# Reshaping a nanobody interface against a YCII-related domain-containing protein

The site on this YCII-related domain-containing protein posed a mixed chemical problem. Its helices presented acidic and neutral polar side chains next to leucines, while a nearby loop offered an arginine and a stretch of glycine backbone. A binder had to cover the nonpolar surface without leaving the polar groups buried and unpaired.

Target sequence: MFIVTITYTQPIEAIEARTVEHRAWLDQHVASGLIIAAGPMVPRTGGILVVRSGGTKEELETLLKDDPFQVHGLADYTVTEFKAGKLNAALAEFA

Starting nanobody (VHH) sequence: EVQLVESGGGLVQAGGSLRLSCVASGITISKVLAAWYRQPPGNERDWVATIFGSMKFYADSVKGRFTVSRDNAKNTLYLQMNSLEPEDTATYYCWDEKNNIWGQGTLVTVSS

Here is the predicted structure of the unmutated complex.
Amino acid sequence: MFIVTITYTQPIEAIEARTVEHRAWLDQHVASGLIIAAGPMVPRTGGILVVRSGGTKEELETLLKDDPFQVHGLADYTVTEFKAGKLNAALAEFA
Amino acid sequence: EVQLVESGGGLVQAGGSLRLSCVASGITISKVLAAWYRQPPGNERDWVATIFGSMKFYADSVKGRFTVSRDNAKNTLYLQMNSLEPEDTATYYCWDEKNNIWGQGTLVTVSS
């Protein structure tokens, strides 16, 4: 499984100009079950994606380049892979 | 210009099989996330399957019956559909995530 940390590198106005596109991109991946959960940080300095297993870190990094926030150079992305050694049964299909 | 063209739909009896094709032009299909969606008559478009690199994911309703694949030489995405059920009746679309482009669709009708 993966955690994607998105850290904004541009002013909030530039982020907000692309938020509708970014959320539409996220919605497709949530619908397909690639993304388990996604949302802004609190406070809003970036975002977090929780991503299912089944691909490589490198494949995920390539796909993330299609995120409108990355296309427009608005944020830095850090991908952390982890093994879900403890997993709630509600998430079993994502392991 | 990016184009996706689906084919291979038709009428099939329940329990039968079909293979759908999606021929891509203007992109290299193996370098993008691609997906199959379906729209049952009178309903919204539902996700079916996704392929990207080594990633293959399926909707619960088609797991074990459908297989997504690609032929890089033909720049073509496939959906192999086995053990078809009447509820699989829909127009099937391929989708290119990178460009947000859809094909025109191909109709699959599964008779009981």
């Amino acid at each position: 499984m993966f955690i994607v940390t998105i850290t904004y590198t541009q002013p909030i106005e530039a982020i907000e100009a692309r938020t509708v596109e970014h959320r539409a991109w996220l919605d497709q991946h949530v619908a397909s079950g690639l993304i388990i959960a996604a949302g802004p940080m609190v406070p809003r300095t970036g975002g977090i994606l929780v991503v299912r297993s089944g691909g490589t870190k490198e494949e995920l990094e390539t796909l993330l380049k299609d995120d409108p926030f990355q296309v427009h150079g608005l944020a830095d992305y850090t991908v952390t892979e982890f093994k879900a050694g403890k997993l709630n049964a509600a998430l079993a299909e994502f392991a | 210009e990016v184009q996706l063209v689906e084919s291979g739909g038709g009428l099939v009896q329940a329990g039968g099989s079909l293979r759908l094709s999606c021929v891509a032009s203007g992109i290299t299909i193996s370098k993008v996330l691609a997906a199959w969606y379906r729209q049952p008559p009178g309903n919204e478009r539902d996700w079916v399957a996704t392929i990207f690199g080594s990633m293959k994911f399926y909707a619960d309703s088609v797991k074990g019956r459908f297989t997504v694949s690609r032929d890089n030489a033909k720049n073509t995405l496939y959906l192999q559909m086995n053990s078809l059920e009447p509820e699989d009746t829909a127009t099937y679309y391929c989708w290119d995530e990178k460009n947000n482009i859809w094909g025109q669709g191909t109709l699959v009708t599964v008779s009981s």

All structures and outcomes here were computed, and none was confirmed by experiment. Residues are numbered sequentially along each chain, rather than by an antibody scheme.

In the starting model, the binder's CDR2 lay against target L34, R52 and the helix bearing E59, T62 and L63. CDR1 reached target H29 and L63, while CDR3 met target W25, Q28, H29 and D66. Every mutation below was made in the binder, on the best design so far.

Mutant 1. T50I+S54L changed a threonine that grazed target S32 and a serine that hydrogen-bonded to target E59 through both backbone and side chain. The starting design was predicted to remain the better binder by far. No reliable pose emerged, but neither new side chain could donate a hydrogen bond, which may have mattered beside these polar partners.

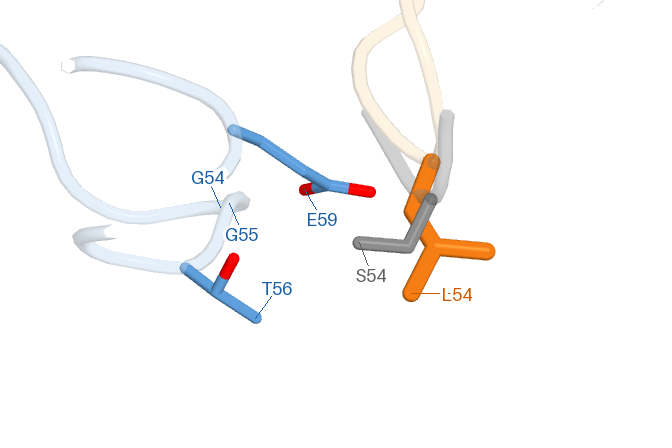
S54L near target G54, G55, T56 and E59, with the old side chain gray, the new one orange and target residues blue. Only one of the repeated predictions is pictured each time, with dashes for its possible hydrogen bonds; the discussion ignores those that don't recur across predictions.

Mutant 2. F52T+K98Y replaced a ring resting on target E59, T62 and L63, and a lysine lying against target D66. This mutant was expected to bind far less tightly than the start. It could not be placed with confidence. Losing the ring's broad surface or the positive charge beside an aspartate could each have been costly.

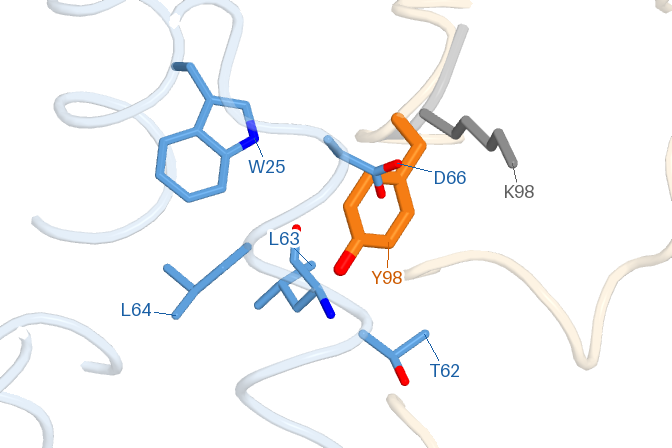
K98Y, with the mutant laid onto the earlier design's pose, near target W25, T62, L63 and D66.

Mutant 3. L33I+G53L altered the CDR1 leucine touching target H29 and L63, and a CDR2 glycine at the edge of target E59. The pair appeared strongly unfavorable to predicted binding. With no dependable pose, the cause stayed uncertain, though isoleucine branches closer to the backbone than leucine, and replacing glycine can restrict a loop's shape.

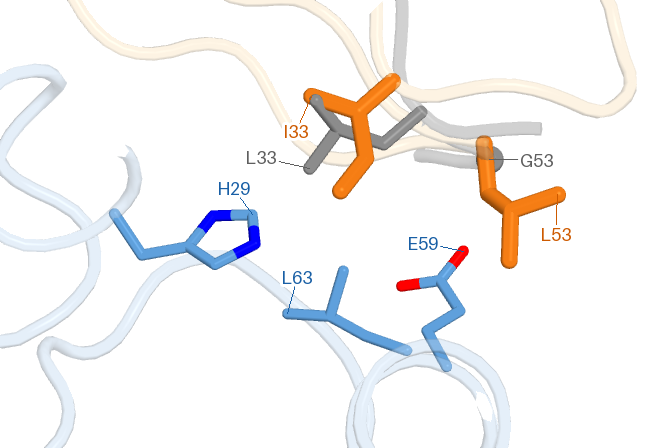
L33I+G53L beside target H29, E59 and L63.

Mutant 4. L33M+F52Y changed two residues that shared target L63, with the leucine also touching target H29 and the phenylalanine target E59 and T62. In the calculations, the mutant bound much less favorably than the start. No trustworthy arrangement was found, so neither of these fairly conservative mutations could be singled out.

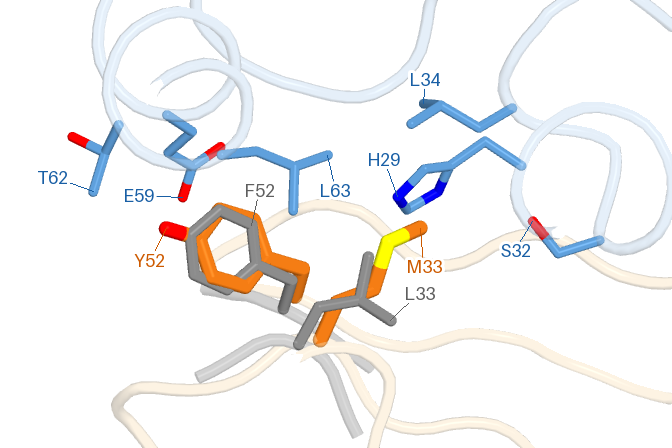
L33M+F52Y among target H29, L34, E59, T62 and L63.

Mutant 5. G53R+S54R put two arginines near target E59, which the glycine had brushed and the serine had hydrogen-bonded. Of the two designs, the start was the better predicted binder. Binder R53 leaned on target E59 and binder R54 kept the backbone hydrogen bond, but the side-chain bond disappeared and no salt bridge formed. Nearby positive charge apparently did not replace a well-placed hydroxyl.

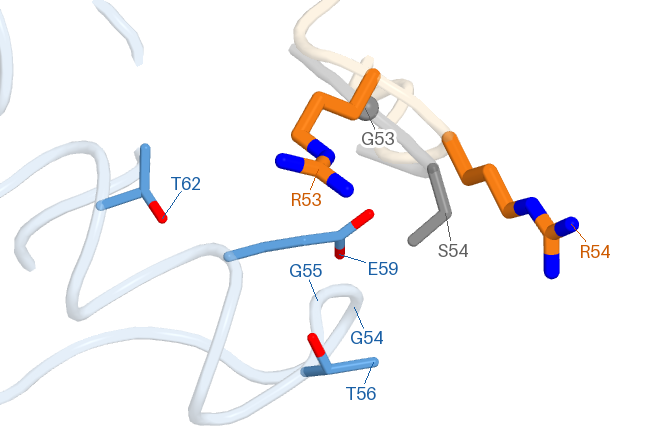
G53R+S54R near target G54, G55, T56, E59 and T62.

Mutant 6. S54Y+F57V replaced the serine bonded to target E59 and a ring covering target L34 and R52. The result was a binder computed to grip less firmly than the start. Binder Y54 now met target S53 and G54, bonding backbone to backbone with the latter, while binder V57 touched only target R52. Neighboring contacts shifted too, and the new ones may not have repaid the lost bonds to the glutamate.

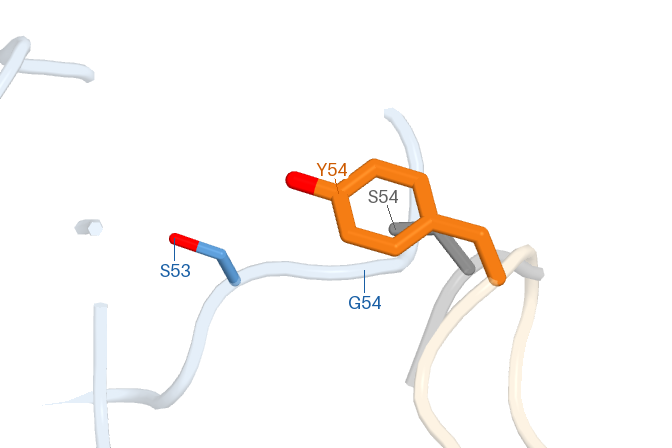
S54Y, with the old binder laid onto the new pose, beside target S53 and G54.

Mutant 7. L33S+K98H exchanged the leucine against target H29 and L63 and the lysine against target D66. The starting design was predicted to outperform this mutant by a wide margin. The pose was unresolved. Serine offers little nonpolar surface and histidine is mostly uncharged, so either mutation might have weakened its patch.

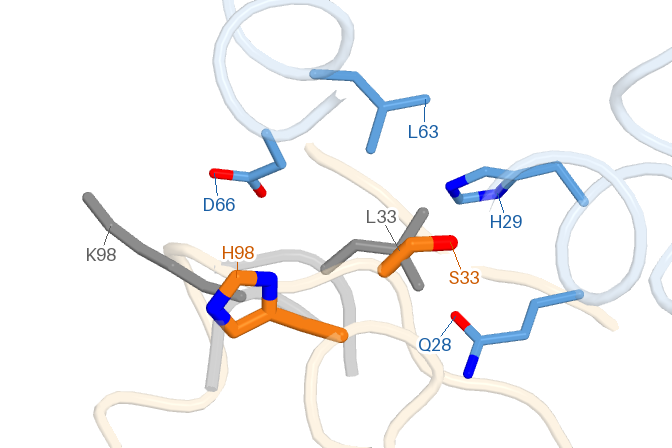
L33S+K98H near target Q28, H29, L63 and D66.

Mutant 8. F52Y+M55F changed the ring on target E59, T62 and L63, and a methionine on target G55 and E59. The mutant was expected to bind more tightly than the start, and it became the best design so far. Binder Y52 hydrogen-bonded to the backbone of target E59 and L63, while binder F55 spread across target F2, L34, S53, G54 and G55. Binder W47 and T50 also gained bonds to the backbone of target S32, although CDR3 lost its packing against target D66. A flat ring probably suited the glycine-rich loop, and the hydroxyl added polar anchoring, but their contributions could not be separated. F52Y had also been in mutant 4, so its effect could not be read from that pair alone.

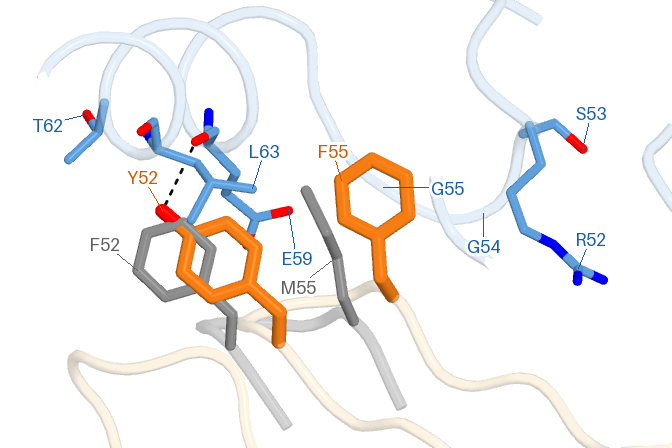
F52Y+M55F beside target R52, S53, G54, G55, E59, T62 and L63.

Mutant 9. F57A+N99R, made with F52Y+M55F in place, removed a ring touching target G33, L34 and R52 and changed a CDR3 asparagine that had no lasting contact. Together they seemed unfavorable to modelled binding. Binder A57 reached only target R52, binder R99 found no steady partner, and binder F55 left target F2. Reduced packing was one possible cause, and an indirect effect of the arginine was another.

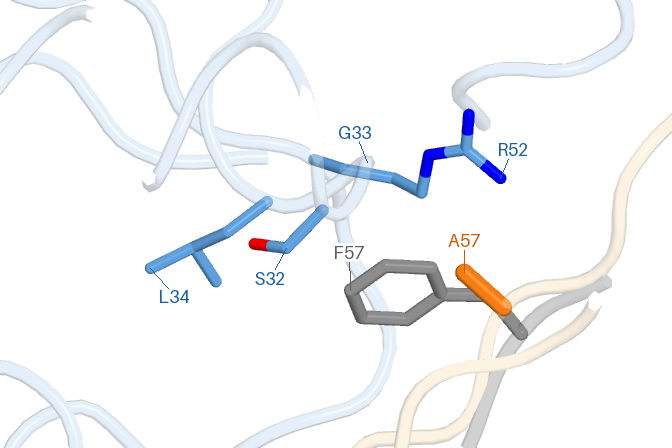
F57A near target S32, G33, L34 and R52.

Mutant 10. L33P+F57Y altered the leucine on target L63 and the ring on target G33, L34 and R52. The modelled complex was far less favorable than that of mutant 8. Both new residues kept those contacts, and binder Y57 added target S32, but binder W47 and T50 lost their bonds to that serine's backbone. Proline's constrained backbone or the extra hydroxyl may have disturbed the fit.

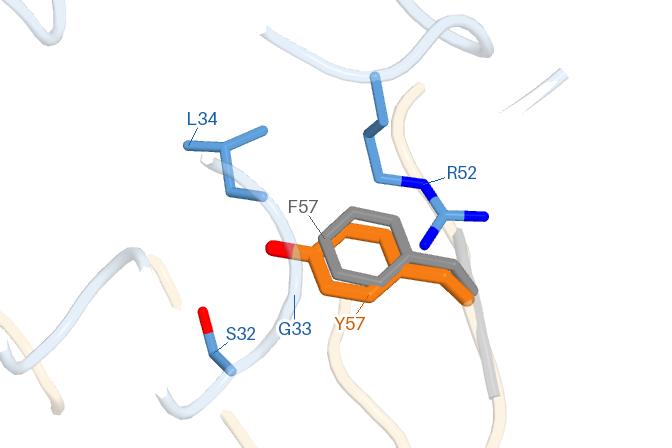
F57Y beside target S32, G33, L34 and R52.

Mutant 11. Y52H+F57M replaced the tyrosine bonded to the backbone of target E59 and L63, and the ring over target G33, L34 and R52. Between this design and mutant 8, the prediction favored mutant 8. Binder H52 kept the bond to target E59 but not to L63, and binder M57 touched target S32, L34 and R52. The bonds from binder W47 and T50 to target S32 vanished again, suggesting that poorer backbone anchoring contributed.

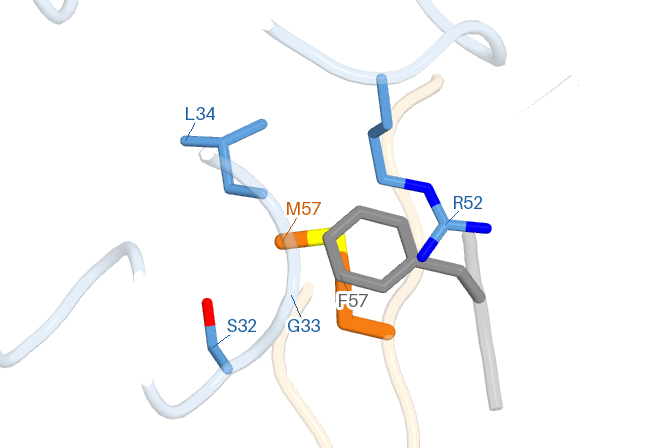
F57M with target S32, G33, L34 and R52.

Mutant 12. F57Y+E97P changed the same ring and a CDR3 glutamate that hydrogen-bonded to target W25 and H29 while sitting near the like charge of target D66. The pair gave a far weaker predicted grip than mutant 8. There was no credible pose to inspect. Proline would remove the side-chain bonds and might distort CDR3, though the tyrosine could also have been responsible.

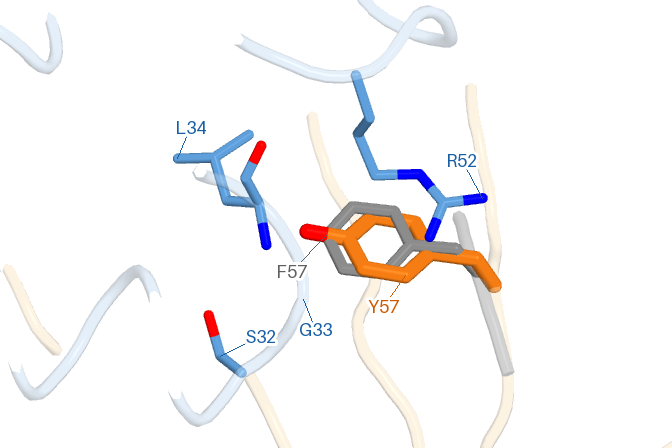
F57Y near target S32, G33, L34 and R52.

Mutant 13. S54L+F57Y replaced the serine bonded to target E59 and the ring against target G33, L34 and R52. Mutant 8 was predicted to stay well ahead as a binder. The new complex could not be modelled reliably. Every pair containing either mutation had fared much worse, which cast suspicion on both without isolating either.

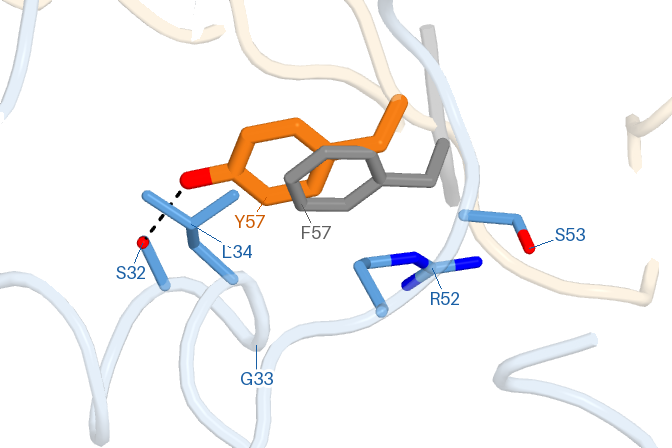
F57Y among target S32, G33, L34, R52 and S53.

Mutant 14. L33V+E97L shortened the leucine on target L63 and replaced the glutamate bonded to target W25 and H29. This mutant was expected to bind less tightly than mutant 8. Binder V33 only skimmed target H29 and L63, and binder L97 rested on target Q28 without hydrogen bonds. Binder K98 gained a salt bridge to target D66, but binder W47 lost hold of target S32 and G33. The losses in packing and bonding plausibly outweighed any relief of charge repulsion.

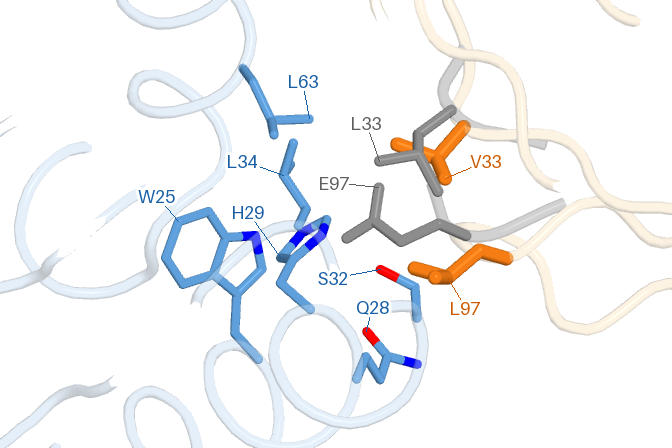
L33V+E97L near target W25, Q28, H29, S32, L34 and L63.

Mutant 15. F57A+E97Q removed the ring on target G33, L34 and R52, and neutralized the glutamate that bonded to target W25 and H29 near D66. The combination appeared strongly favorable to predicted binding, and it was carried forward with F52Y+M55F as the best design so far. Binder Q97 packed against and hydrogen-bonded to target Q28 and H29, while binder A57 touched target R52. Binder L33 gained target H29 and L34, and binder F55 traded target F2 and G55 for R52. Glutamine probably helped by retaining hydrogen bonding, which leucine could not, without a negative charge near target D66. The setback with F57A in mutant 9 pointed toward E97Q, but neither mutation was tested alone.

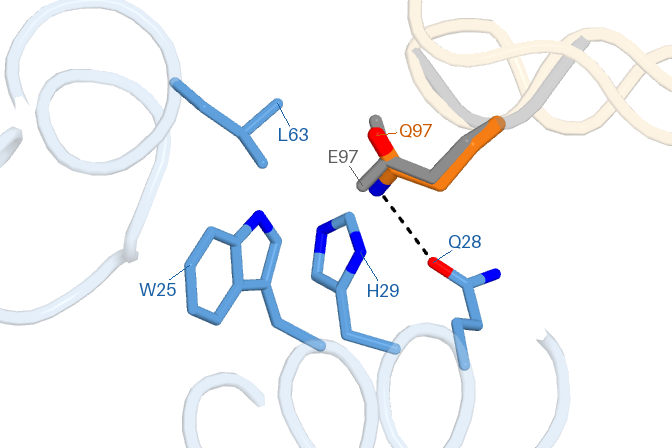
E97Q beside target W25, Q28, H29 and L63.

Mutant 16. K56I+N100D changed a CDR2 lysine with no stable contact and a CDR3 asparagine just reaching target Q28. In the model, the mutant bound about as favorably as mutant 15, which was retained. Binder I56 made no steady contact, while binder D100 hydrogen-bonded to target Q28. A bond at the rim may have offered little over bonding to water.

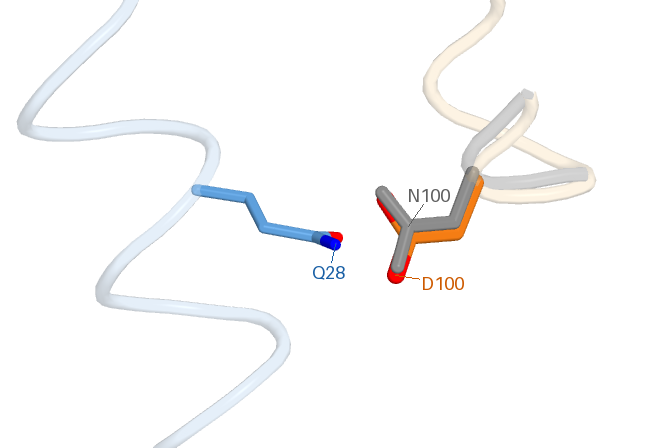
N100D beside target Q28.

Mutant 17. Y58E+N100D introduced acids in place of a tyrosine brushing target R52 and the asparagine brushing target Q28. Neither this design nor mutant 15 was the clearly better predicted binder, so the pair was not kept. Binder E58 formed no lasting contact, and binder D100 only grazed target Q28 this time. Both positions seemed peripheral.

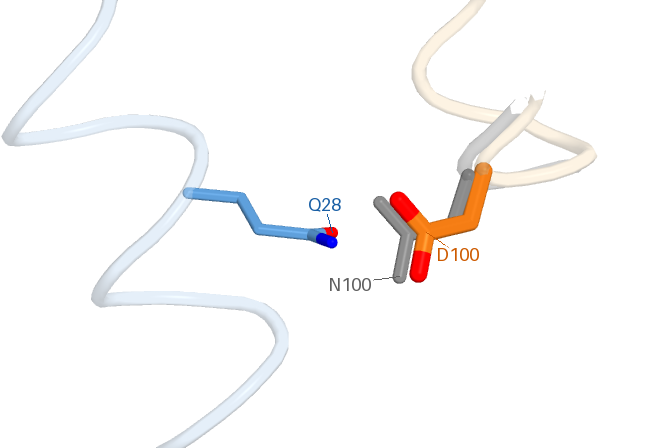
N100D near target Q28.

Mutant 18. I29L+K56I altered a CDR1 residue and a CDR2 residue, neither in steady contact with the target. The resulting binder was computed to grip about as firmly as mutant 15, which stayed the best design so far. Binder L29 remained unengaged, binder I56 lightly touched target R52, and binder L33 lost target H29. The mutations probably lay too far from the core contacts to matter.

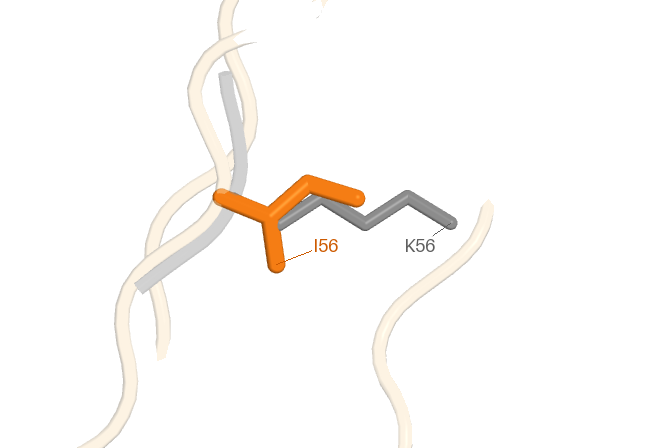
K56I, with no target residue close enough to be drawn.

Mutant 19. T50S+A57V changed the threonine bonded to the backbone of target S32 and the alanine against target R52. Mutant 15 was predicted to remain much the better binder. Binder S50 kept the bond and binder V57 added target G33. Binder F55 gained target F2, G55 and L60, whereas binder L33 lost target L63. The branched valine or the missing threonine methyl may have shifted the interface, but the contacts did not readily explain so large a drop.

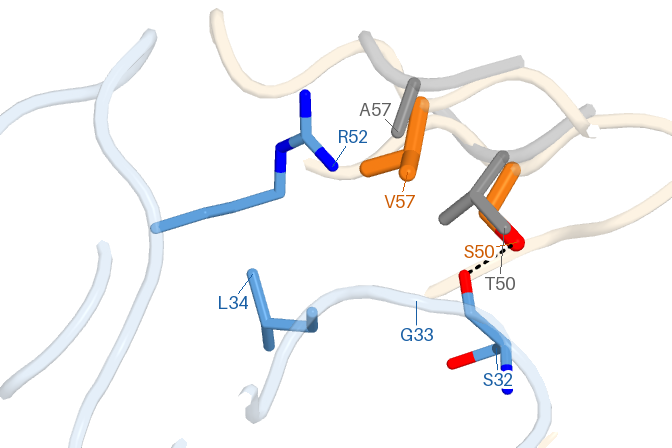
T50S+A57V among target S32, G33, L34 and R52.

The best design overall was mutant 15, which carried F52Y+M55F+F57A+E97Q. Its interface was modelled with confidence, and it was predicted to bind far better than the start.

Final sequence: EVQLVESGGGLVQAGGSLRLSCVASGITISKVLAAWYRQPPGNERDWVATIYGSFKAYADSVKGRFTVSRDNAKNTLYLQMNSLEPEDTATYYCWDQKNNIWGQGTLVTVSS

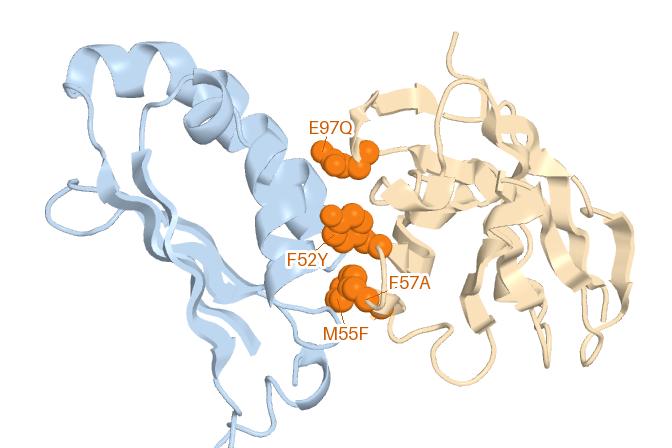
The whole final complex, with the target pale blue, the binder pale orange and side chains that differ from the start as orange spheres.

Against this target, the predictions favored aromatic packing in CDR2 supported by well-placed hydrogen bonds. Binder Y52 lay on target E59 and L63 and bonded to the helix backbone, while binder F55 covered target L34 and the loop from R52 to G54. A small hydroxyl side chain at binder position 54 paired with target E59, and binder W47 and T50 held the backbone of target S32. In CDR1, leucine at position 33 spanned target H29, L34 and L63. In CDR3, the favored arrangement placed a neutral amide at position 97 against target Q28 and H29, with binder W95 on target Q28 and binder K98 in a salt bridge with target D66. Alanine sufficed at binder position 57 alongside that glutamine.

The predictions disfavored every pair that replaced binder L33, T50, S54 or K98, introduced proline, or put tyrosine or valine at binder position 57. The mutations tried at binder positions 29, 56, 58 and 100 made little difference, and extra contacts alone did not ensure better predicted binding. Because all mutations came in pairs, these preferences are best read as favoring a combination of side chains, with each one's share still uncertain.